A minibinder against bacterial FabZ

The starting design, a 91-residue minibinder, lay with helices 1 and 4 against strands and loops of the bacterial 3-hydroxyacyl-[acyl-carrier-protein] dehydratase FabZ.

Target sequence: MIMDVNEILSILPHRYPFMLVDRITELDVEEQKIVGFKNLTFNEPFFQGHFPSEPIMPGVMQLEAMAQIAGILLNKVNDKEGQIAYFMSIDKAKFRRKVVPGDVLRMEIVVTRMRSRMAVVSGKSYVGDELASQADLMFGYGA

Starting binder sequence: SKLQSLIIQLAKIYNIDLEQFLKVMKAGYEELKKGELSDESIKKIIKDNGLDITVDEFRAAYDDFEFLMEEYSGGMSFDTFFEEEAPKILQ

Modelled complex:
Amino acid sequence: MIMDVNEILSILPHRYPFMLVDRITELDVEEQKIVGFKNLTFNEPFFQGHFPSEPIMPGVMQLEAMAQIAGILLNKVNDKEGQIAYFMSIDKAKFRRKVVPGDVLRMEIVVTRMRSRMAVVSGKSYVGDELASQADLMFGYGA
Amino acid sequence: SKLQSLIIQLAKIYNIDLEQFLKVMKAGYEELKKGELSDESIKKIIKDNGLDITVDEFRAAYDDFEFLMEEYSGGMSFDTFFEEEAPKILQ
């Protein structure tokens, strides 16, 4: 494990109930790669409403979790401490299985394009060996 | 269009009025067509348009703009973009 939640909180501005990263296990600045985890419990706020009869992590929350992990990587690669990255676009989003209470979501993020105030990452999330979601995420920062 | 939306957001990231942003990106492209986008050319573009940015910030903005064109224009040339699409964005 490379970062625990205390270290993550020192980098990201996100807080409960919108903090979606528990730990970082890999961070490679040279290869511009990061791997992070979120343990899903029944107590996650979104399970209450999504859905009362069948708790399922919303696909958009999976993308947000990946974006938070990407923010950690971009902070380390760009040396732009304290800047908040905002979504500019989401492309090629696919959702391949439900993510439910008790799942451990592993998120693997690679920077595919890096520019001055924009970045594109490729994100994939897994439960075990099963792909749960993937997307290309574009961020802007520096406003 | 997606390209249009992203260019609007890019102008906001650099805190430049959208119409002015498109104007100075065009000026940068025209300089590149002549051979290079030099620091001296950029200084002139900045001065002539009353921009409150540095040469480095202009290069960053142009680099980001060029990336959006490469990825989201569907192969549209810069000439076609500035002639046909940029006026639509300003509507």

Both helices packed around the target's Met88, Met118 and Met138, with salt bridges to its Asp91, Arg113 and Arg117. Below, residues numbered 80 or higher belong to the target, and lower ones to the binder. All structures were predicted, and all binding outcomes were computed from them, not measured. Each step mutated the best design so far, called the parent.

Step 1. Phe67Gln replaced a helix 4 ring that rested on the target's Arg113, Arg115, Met118, Val120 and Met138. The variant underperformed in silico. It could not be placed reliably, perhaps because a flexible amide covered this largely nonpolar patch poorly.

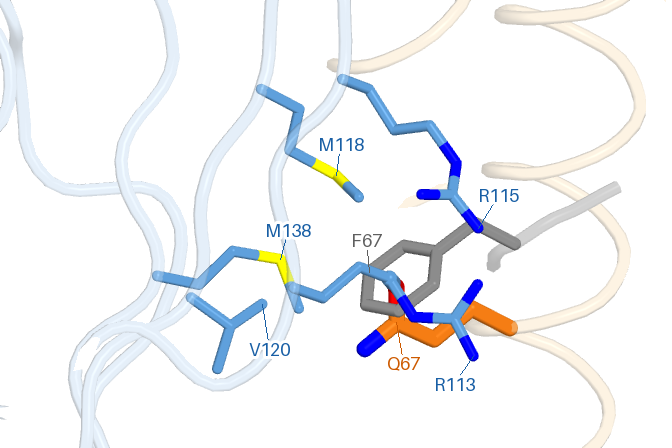
Phe67Gln near target Arg113, Met118 and Val120, with the old side chain gray, the new one orange and target residues blue. Dashes in these pictures mark polar contacts in a single prediction; some don't hold up in repeat predictions, and the text doesn't count them.

Step 2. Phe67Tyr added a hydroxyl to the same ring. It came out ahead in the prediction and was carried forward. Tyr67 packed against Arg113, Met118 and Val120, while the binder's Asp64 traded backbone hydrogen bonds for a salt bridge to Arg113. The benefit may have come from this rearrangement, since the hydroxyl showed no bond of its own.

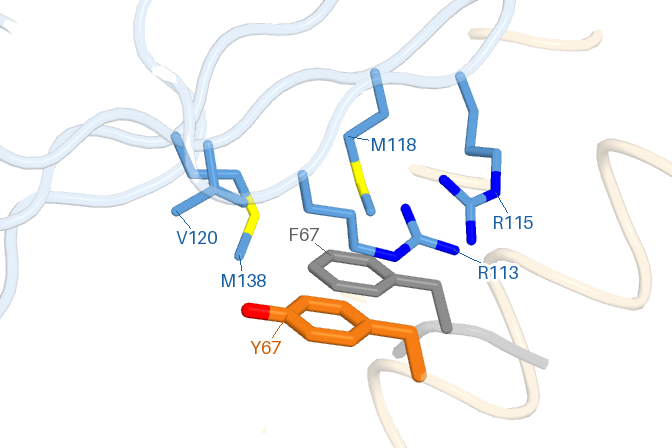
Phe67Tyr beside target Arg113, Met118 and Val120.

Step 3. Ile13Trp enlarged a helix 1 residue that touched Met88 and Arg117 and hydrogen-bonded to the latter through the backbone. The mutation was computed to be unfavorable. The indole kept that bond and reached Tyr86, Met88 and the stretch from Gly140 to Ala143, so the contacts did not explain the loss.

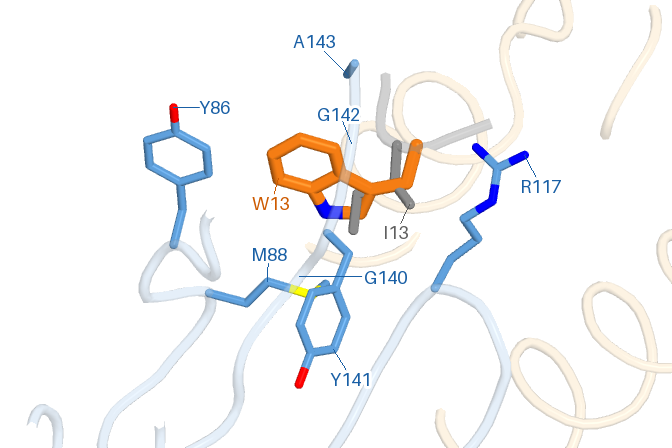
Ile13Trp with target Tyr86, Met88 and Gly140 to Ala143.

Step 4. Leu10Asn altered a helix 1 residue that only grazed Met88 and Met118. The result was a poorer predicted binder. Asn10 merely brushed Met88, and the binder's Tyr67 shifted from Met118 to Met138. Leucine probably supported the surrounding nonpolar packing better than an amide could.

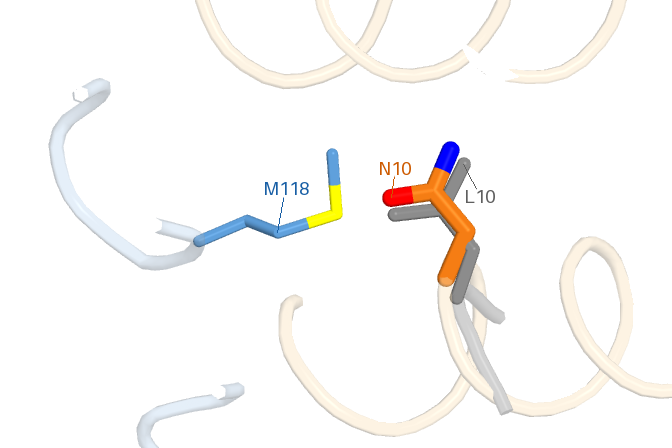
Leu10Asn near target Met118.

Step 5. Ala60Asp put a carboxylate on helix 4, where alanine had scarcely reached Ser116. It was predicted to improve binding and joined the parent. Asp60 lay against Arg115 and Ser116 and hydrogen-bonded to the serine's side chain and backbone. A short acceptor seemed well matched to this positively charged loop.

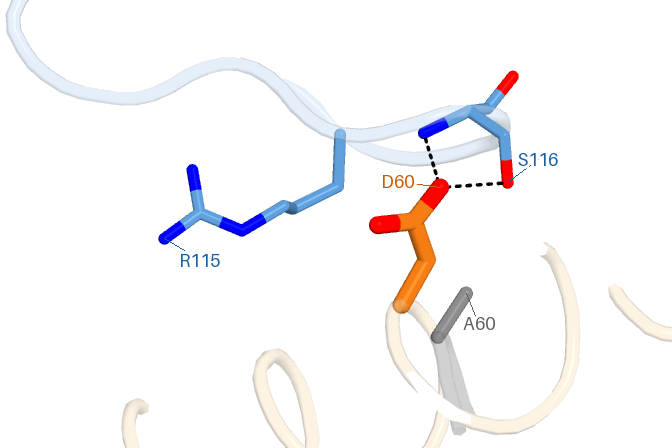
Ala60Asp beside target Arg115 and Ser116.

Step 6. Asp64Ala trimmed a helix 4 residue that paired with Arg113 and leaned on Arg115 and Met118. It came out far behind in the prediction. Ala64 touched only Met118, and the binder's Tyr67 lost that methionine, suggesting that the aspartate both supplied charge and organized its neighbors.

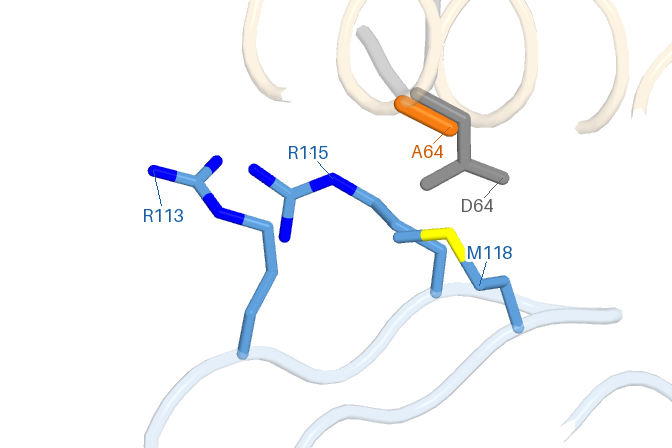
Asp64Ala with target Arg113, Arg115 and Met118.

Step 7. Tyr67Ile exchanged the ring on Arg113, Met118 and Val120 for a branched aliphatic group. The mutation was computed to be strongly unfavorable. No dependable binding pose emerged. Taken with the glutamine result, this suggested that the site needed a flat aromatic face, beyond simple hydrophobicity.

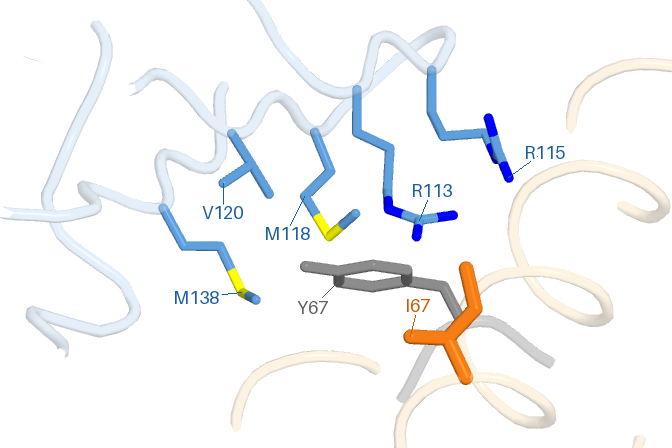
Tyr67Ile near target Arg113, Met118 and Val120.

Step 8. Glu57Ser shortened the helix 4 residue that formed a salt bridge with Arg117. Predicted binding was essentially unchanged, and the parent stayed. Ser57 made no lasting target contact, so the ion pair had apparently contributed little, as is common near solvent.

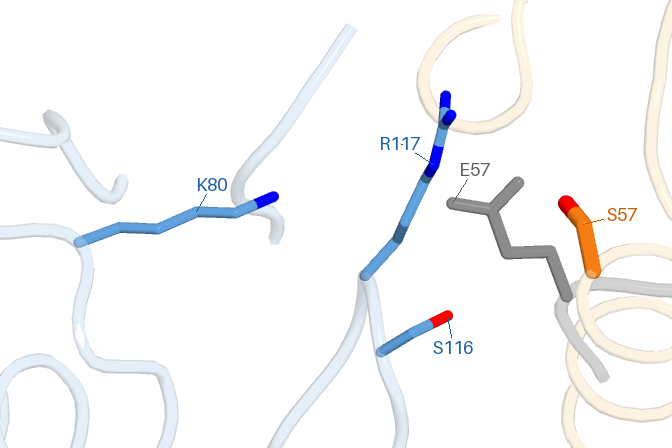
Glu57Ser near target Ser116 and Arg117.

Step 9. Asp64Glu lengthened the acid that bridged to Arg113 and packed against Arg115 and Met118. This variant underperformed by a wide margin in silico. Glu64 paired with both arginines, but the binder's Lys2 lost its bond to Ser89, Leu6 left Met88, and Asp63 lost a backbone bond to Arg113. The extra methylene may have shifted how both helices sat.

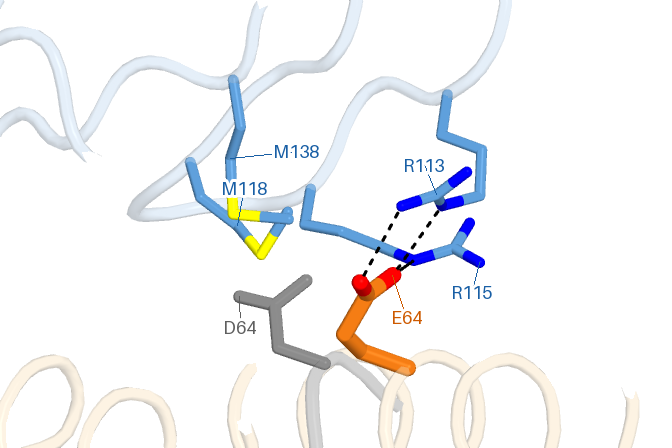
Asp64Glu with target Arg113, Arg115 and Met118.

Step 10. Asp60Tyr placed a ring where the carboxylate had touched Arg115 and bonded to Ser116. It was predicted to impair binding. Tyr60 only rested against Ser116, and the missing hydrogen bonds were the likely cost.

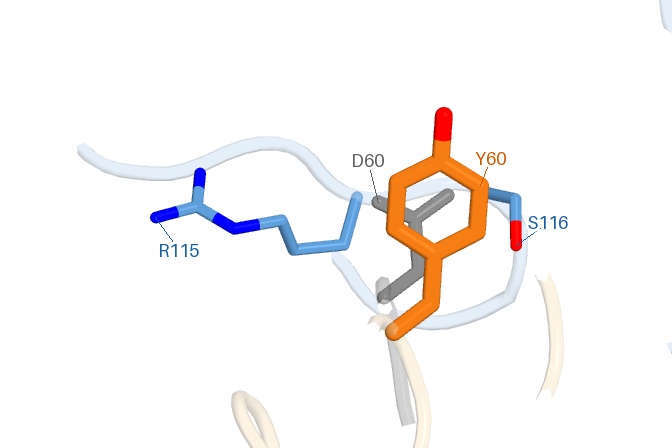
Asp60Tyr beside target Arg115 and Ser116.

Step 11. Gln9Leu made a helix 1 residue on Met88 nonpolar. The variant was about level with the parent in the prediction and was not kept. Leu9 also packed on Met88, which either side chain seemed able to cover.

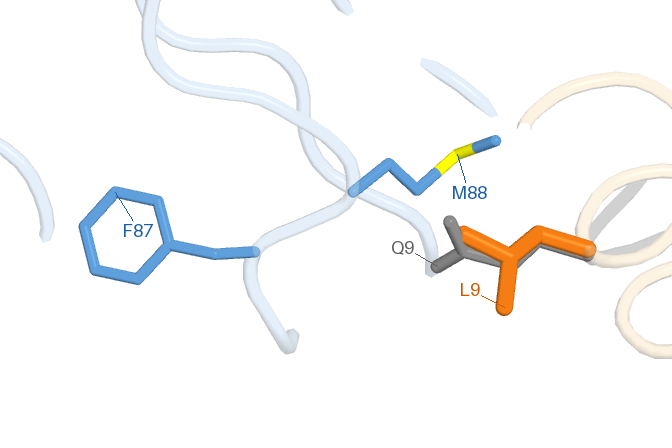
Gln9Leu beside target Phe87 and Met88.

Step 12. Ile13Asp introduced a charge where isoleucine now contacted Tyr86, Arg117 and Gly140. It came out behind in the prediction. Asp13 kept the backbone bond to Arg117 and hydrogen-bonded to Tyr86, as did the binder's Gln9. These bonds probably failed to repay the lost nonpolar packing.

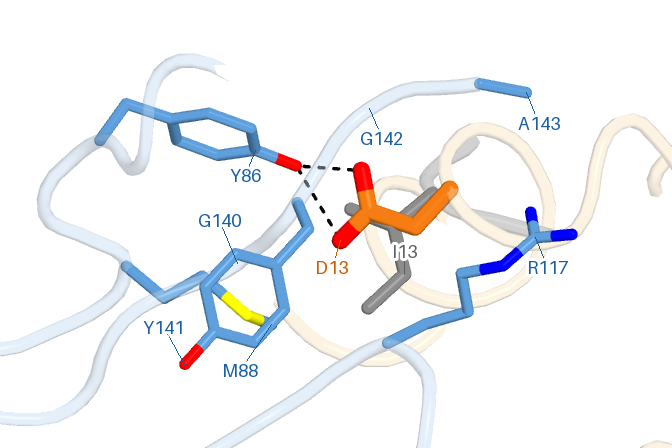
Ile13Asp with target Tyr86, Arg117 and Gly140.

Step 13. Asp64Pro put proline in place of the acid that met Arg113, Arg115 and Met118. It gave a much poorer predicted binder. Pro64 still touched Arg115 and Met118, while the binder's Asp63 took over the Arg113 salt bridge. That bridge was apparently no substitute, and proline may also have distorted the helix.

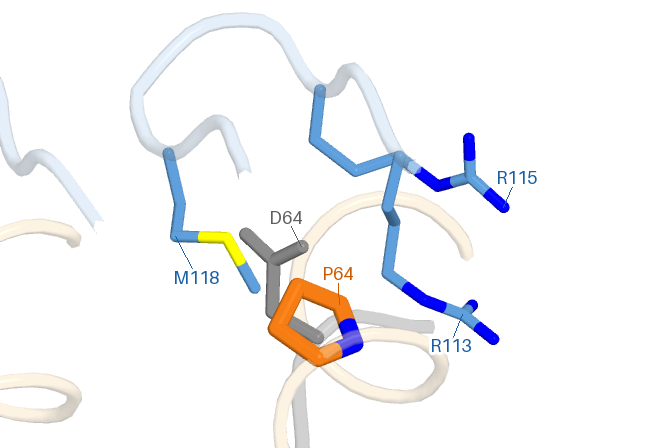
Asp64Pro with target Arg113, Arg115 and Met118.

Step 14. Ile13Trp was tried again, replacing the isoleucine on Tyr86, Arg117 and Gly140 in a parent that now carried Asp60. It outperformed that parent in silico and was retained. Trp13 kept the backbone bond and spread over Tyr86, Met88, Gly140, Tyr141 and Ala143, while the binder's Leu10 gained Met118. The indole's contacts resembled those in step 3. Asp60, the only sequence difference, may have steadied the pose enough for them to help, though prediction variability could not be excluded.

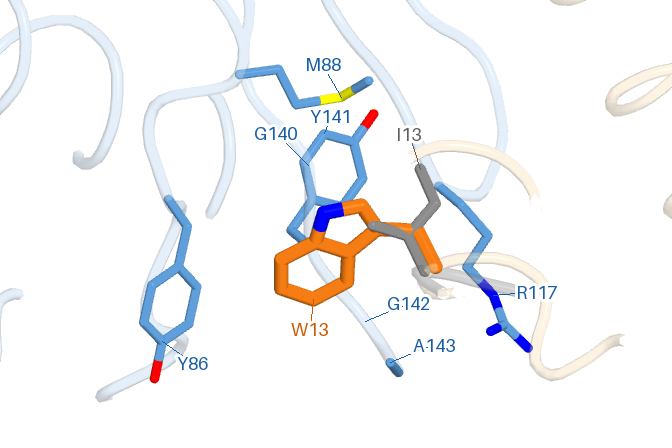
Ile13Trp with target Tyr86, Met88, Gly140, Tyr141 and Ala143.

Step 15. Asp60Trp substituted an indole for the acid that lay on Arg115 and bonded to Ser116. It was predicted to impair binding severely. The complex could not be modelled with confidence. As with tyrosine, a bulky ring probably could not reproduce aspartate's close polar fit.

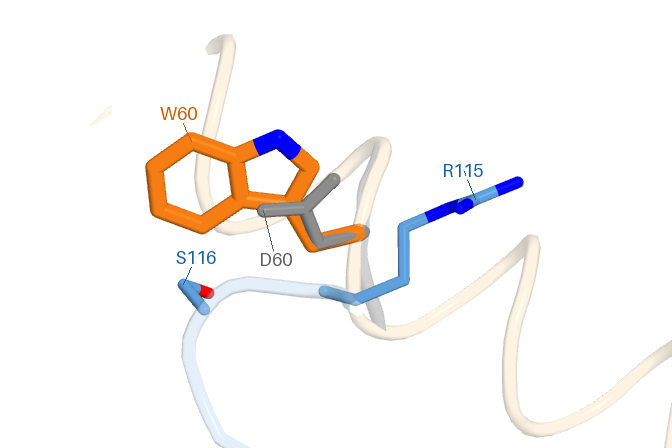
Asp60Trp, laid onto the earlier design's pose, near target Arg115 and Ser116.

Step 16. Trp13Leu shrank the side chain spanning Tyr86, Met88, Gly140, Tyr141 and Ala143. The mutation was computed to be unfavorable. Leu13 touched Met88, Arg117 and Gly140, and the binder's Leu10 slipped off Met118. In this background, the indole's wider reach appeared to matter.

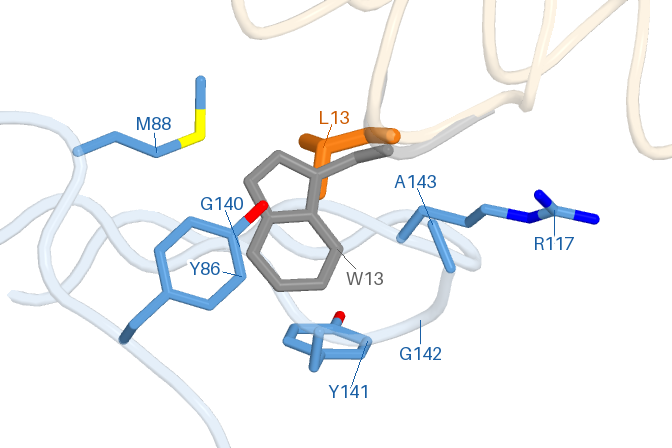
Trp13Leu with target Tyr86, Met88, Arg117 and Gly140 to Ala143.

Step 17. Glu57Leu swapped the salt-bridge partner of Arg117 for a hydrophobic residue. It yielded a better predicted binder and became the parent. Leu57 packed against Arg117, plausibly along its aliphatic stem. Since serine had been neutral, the gain likely came from added packing rather than from removing the charge.

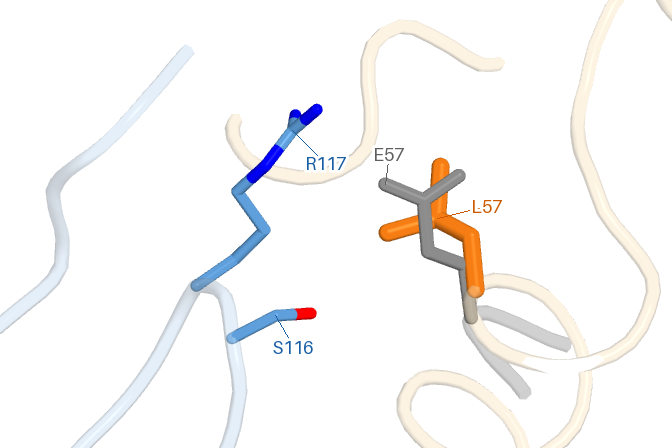
Glu57Leu beside target Ser116 and Arg117.

Step 18. Tyr72Phe removed the hydroxyl from a helix 4 ring that hydrogen-bonded to Asp91 and packed on it and Met138. The mutation was computed to be roughly neutral, and tyrosine stayed. Phe72 preserved the packing, so the hydrogen bond seemed dispensable.

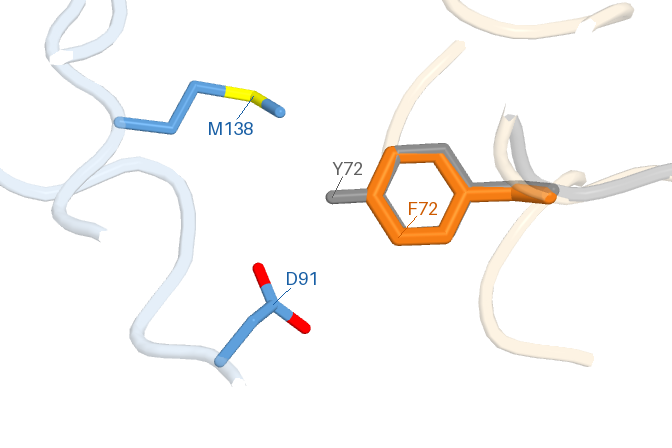
Tyr72Phe beside target Asp91 and Met138.

Step 19. Tyr14Phe removed the hydroxyl from a helix 1 ring lying against Arg117. It fell far behind in the prediction. Phe14 still touched Arg117, but the binder's Leu10 lost Met118, and Asp60 lost Arg115 and its bond to the Ser116 backbone. The hydroxyl had shown no bond to the target, so any role in supporting those neighbors remained an inference.

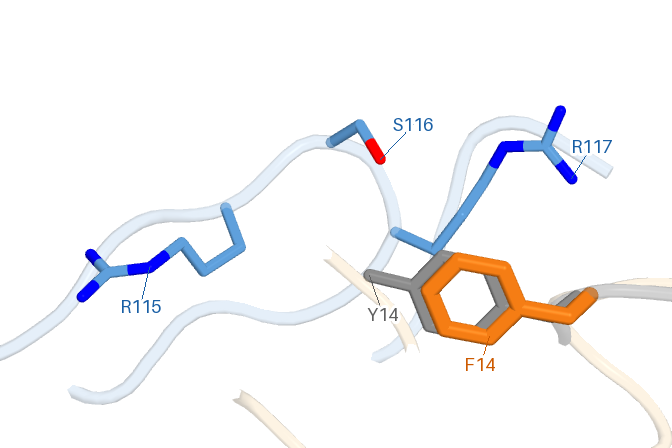
Tyr14Phe near target Arg115, Ser116 and Arg117.

The best design came from step 17 and combined Phe67Tyr, Ala60Asp, Ile13Trp and Glu57Leu. It far outperformed the starting design in silico, with a confidently predicted interface.

Final binder sequence: SKLQSLIIQLAKWYNIDLEQFLKVMKAGYEELKKGELSDESIKKIIKDNGLDITVDLFRDAYDDFEYLMEEYSGGMSFDTFFEEEAPKILQ

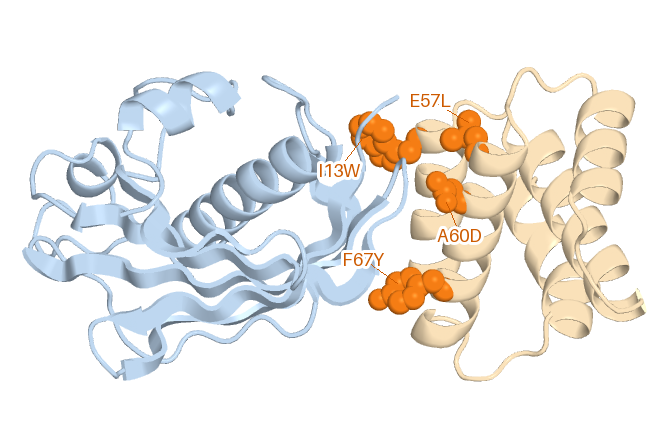
The final complex, with the target pale blue, the binder pale orange and side chains that differ from the start as orange spheres.

On helix 4, the predictions favored an aromatic ring at 67, preferably tyrosine, over the target's Arg113, Met118 and Val120. They favored aspartate at 64 facing Arg113, aspartate at 60 bonding to Ser116, and leucine at 57 against Arg117. On helix 1, they favored leucine at 10 near Met118, tyrosine at 14 against Arg117, and tryptophan at 13 across Tyr86, Met88 and the Gly140 loop, though only with Asp60 present. Position 9 tolerated leucine, and 72 tolerated phenylalanine.

The predictions disfavored the polar replacements at 10 and 13, bulky rings at 60, nonaromatic residues at 67, loss of the hydroxyl at 14, and every replacement tried at 64, even glutamate. Overall, they favored nonpolar cover for the target's methionines and short, closely fitted acids along its Arg113 to Ser116 stretch.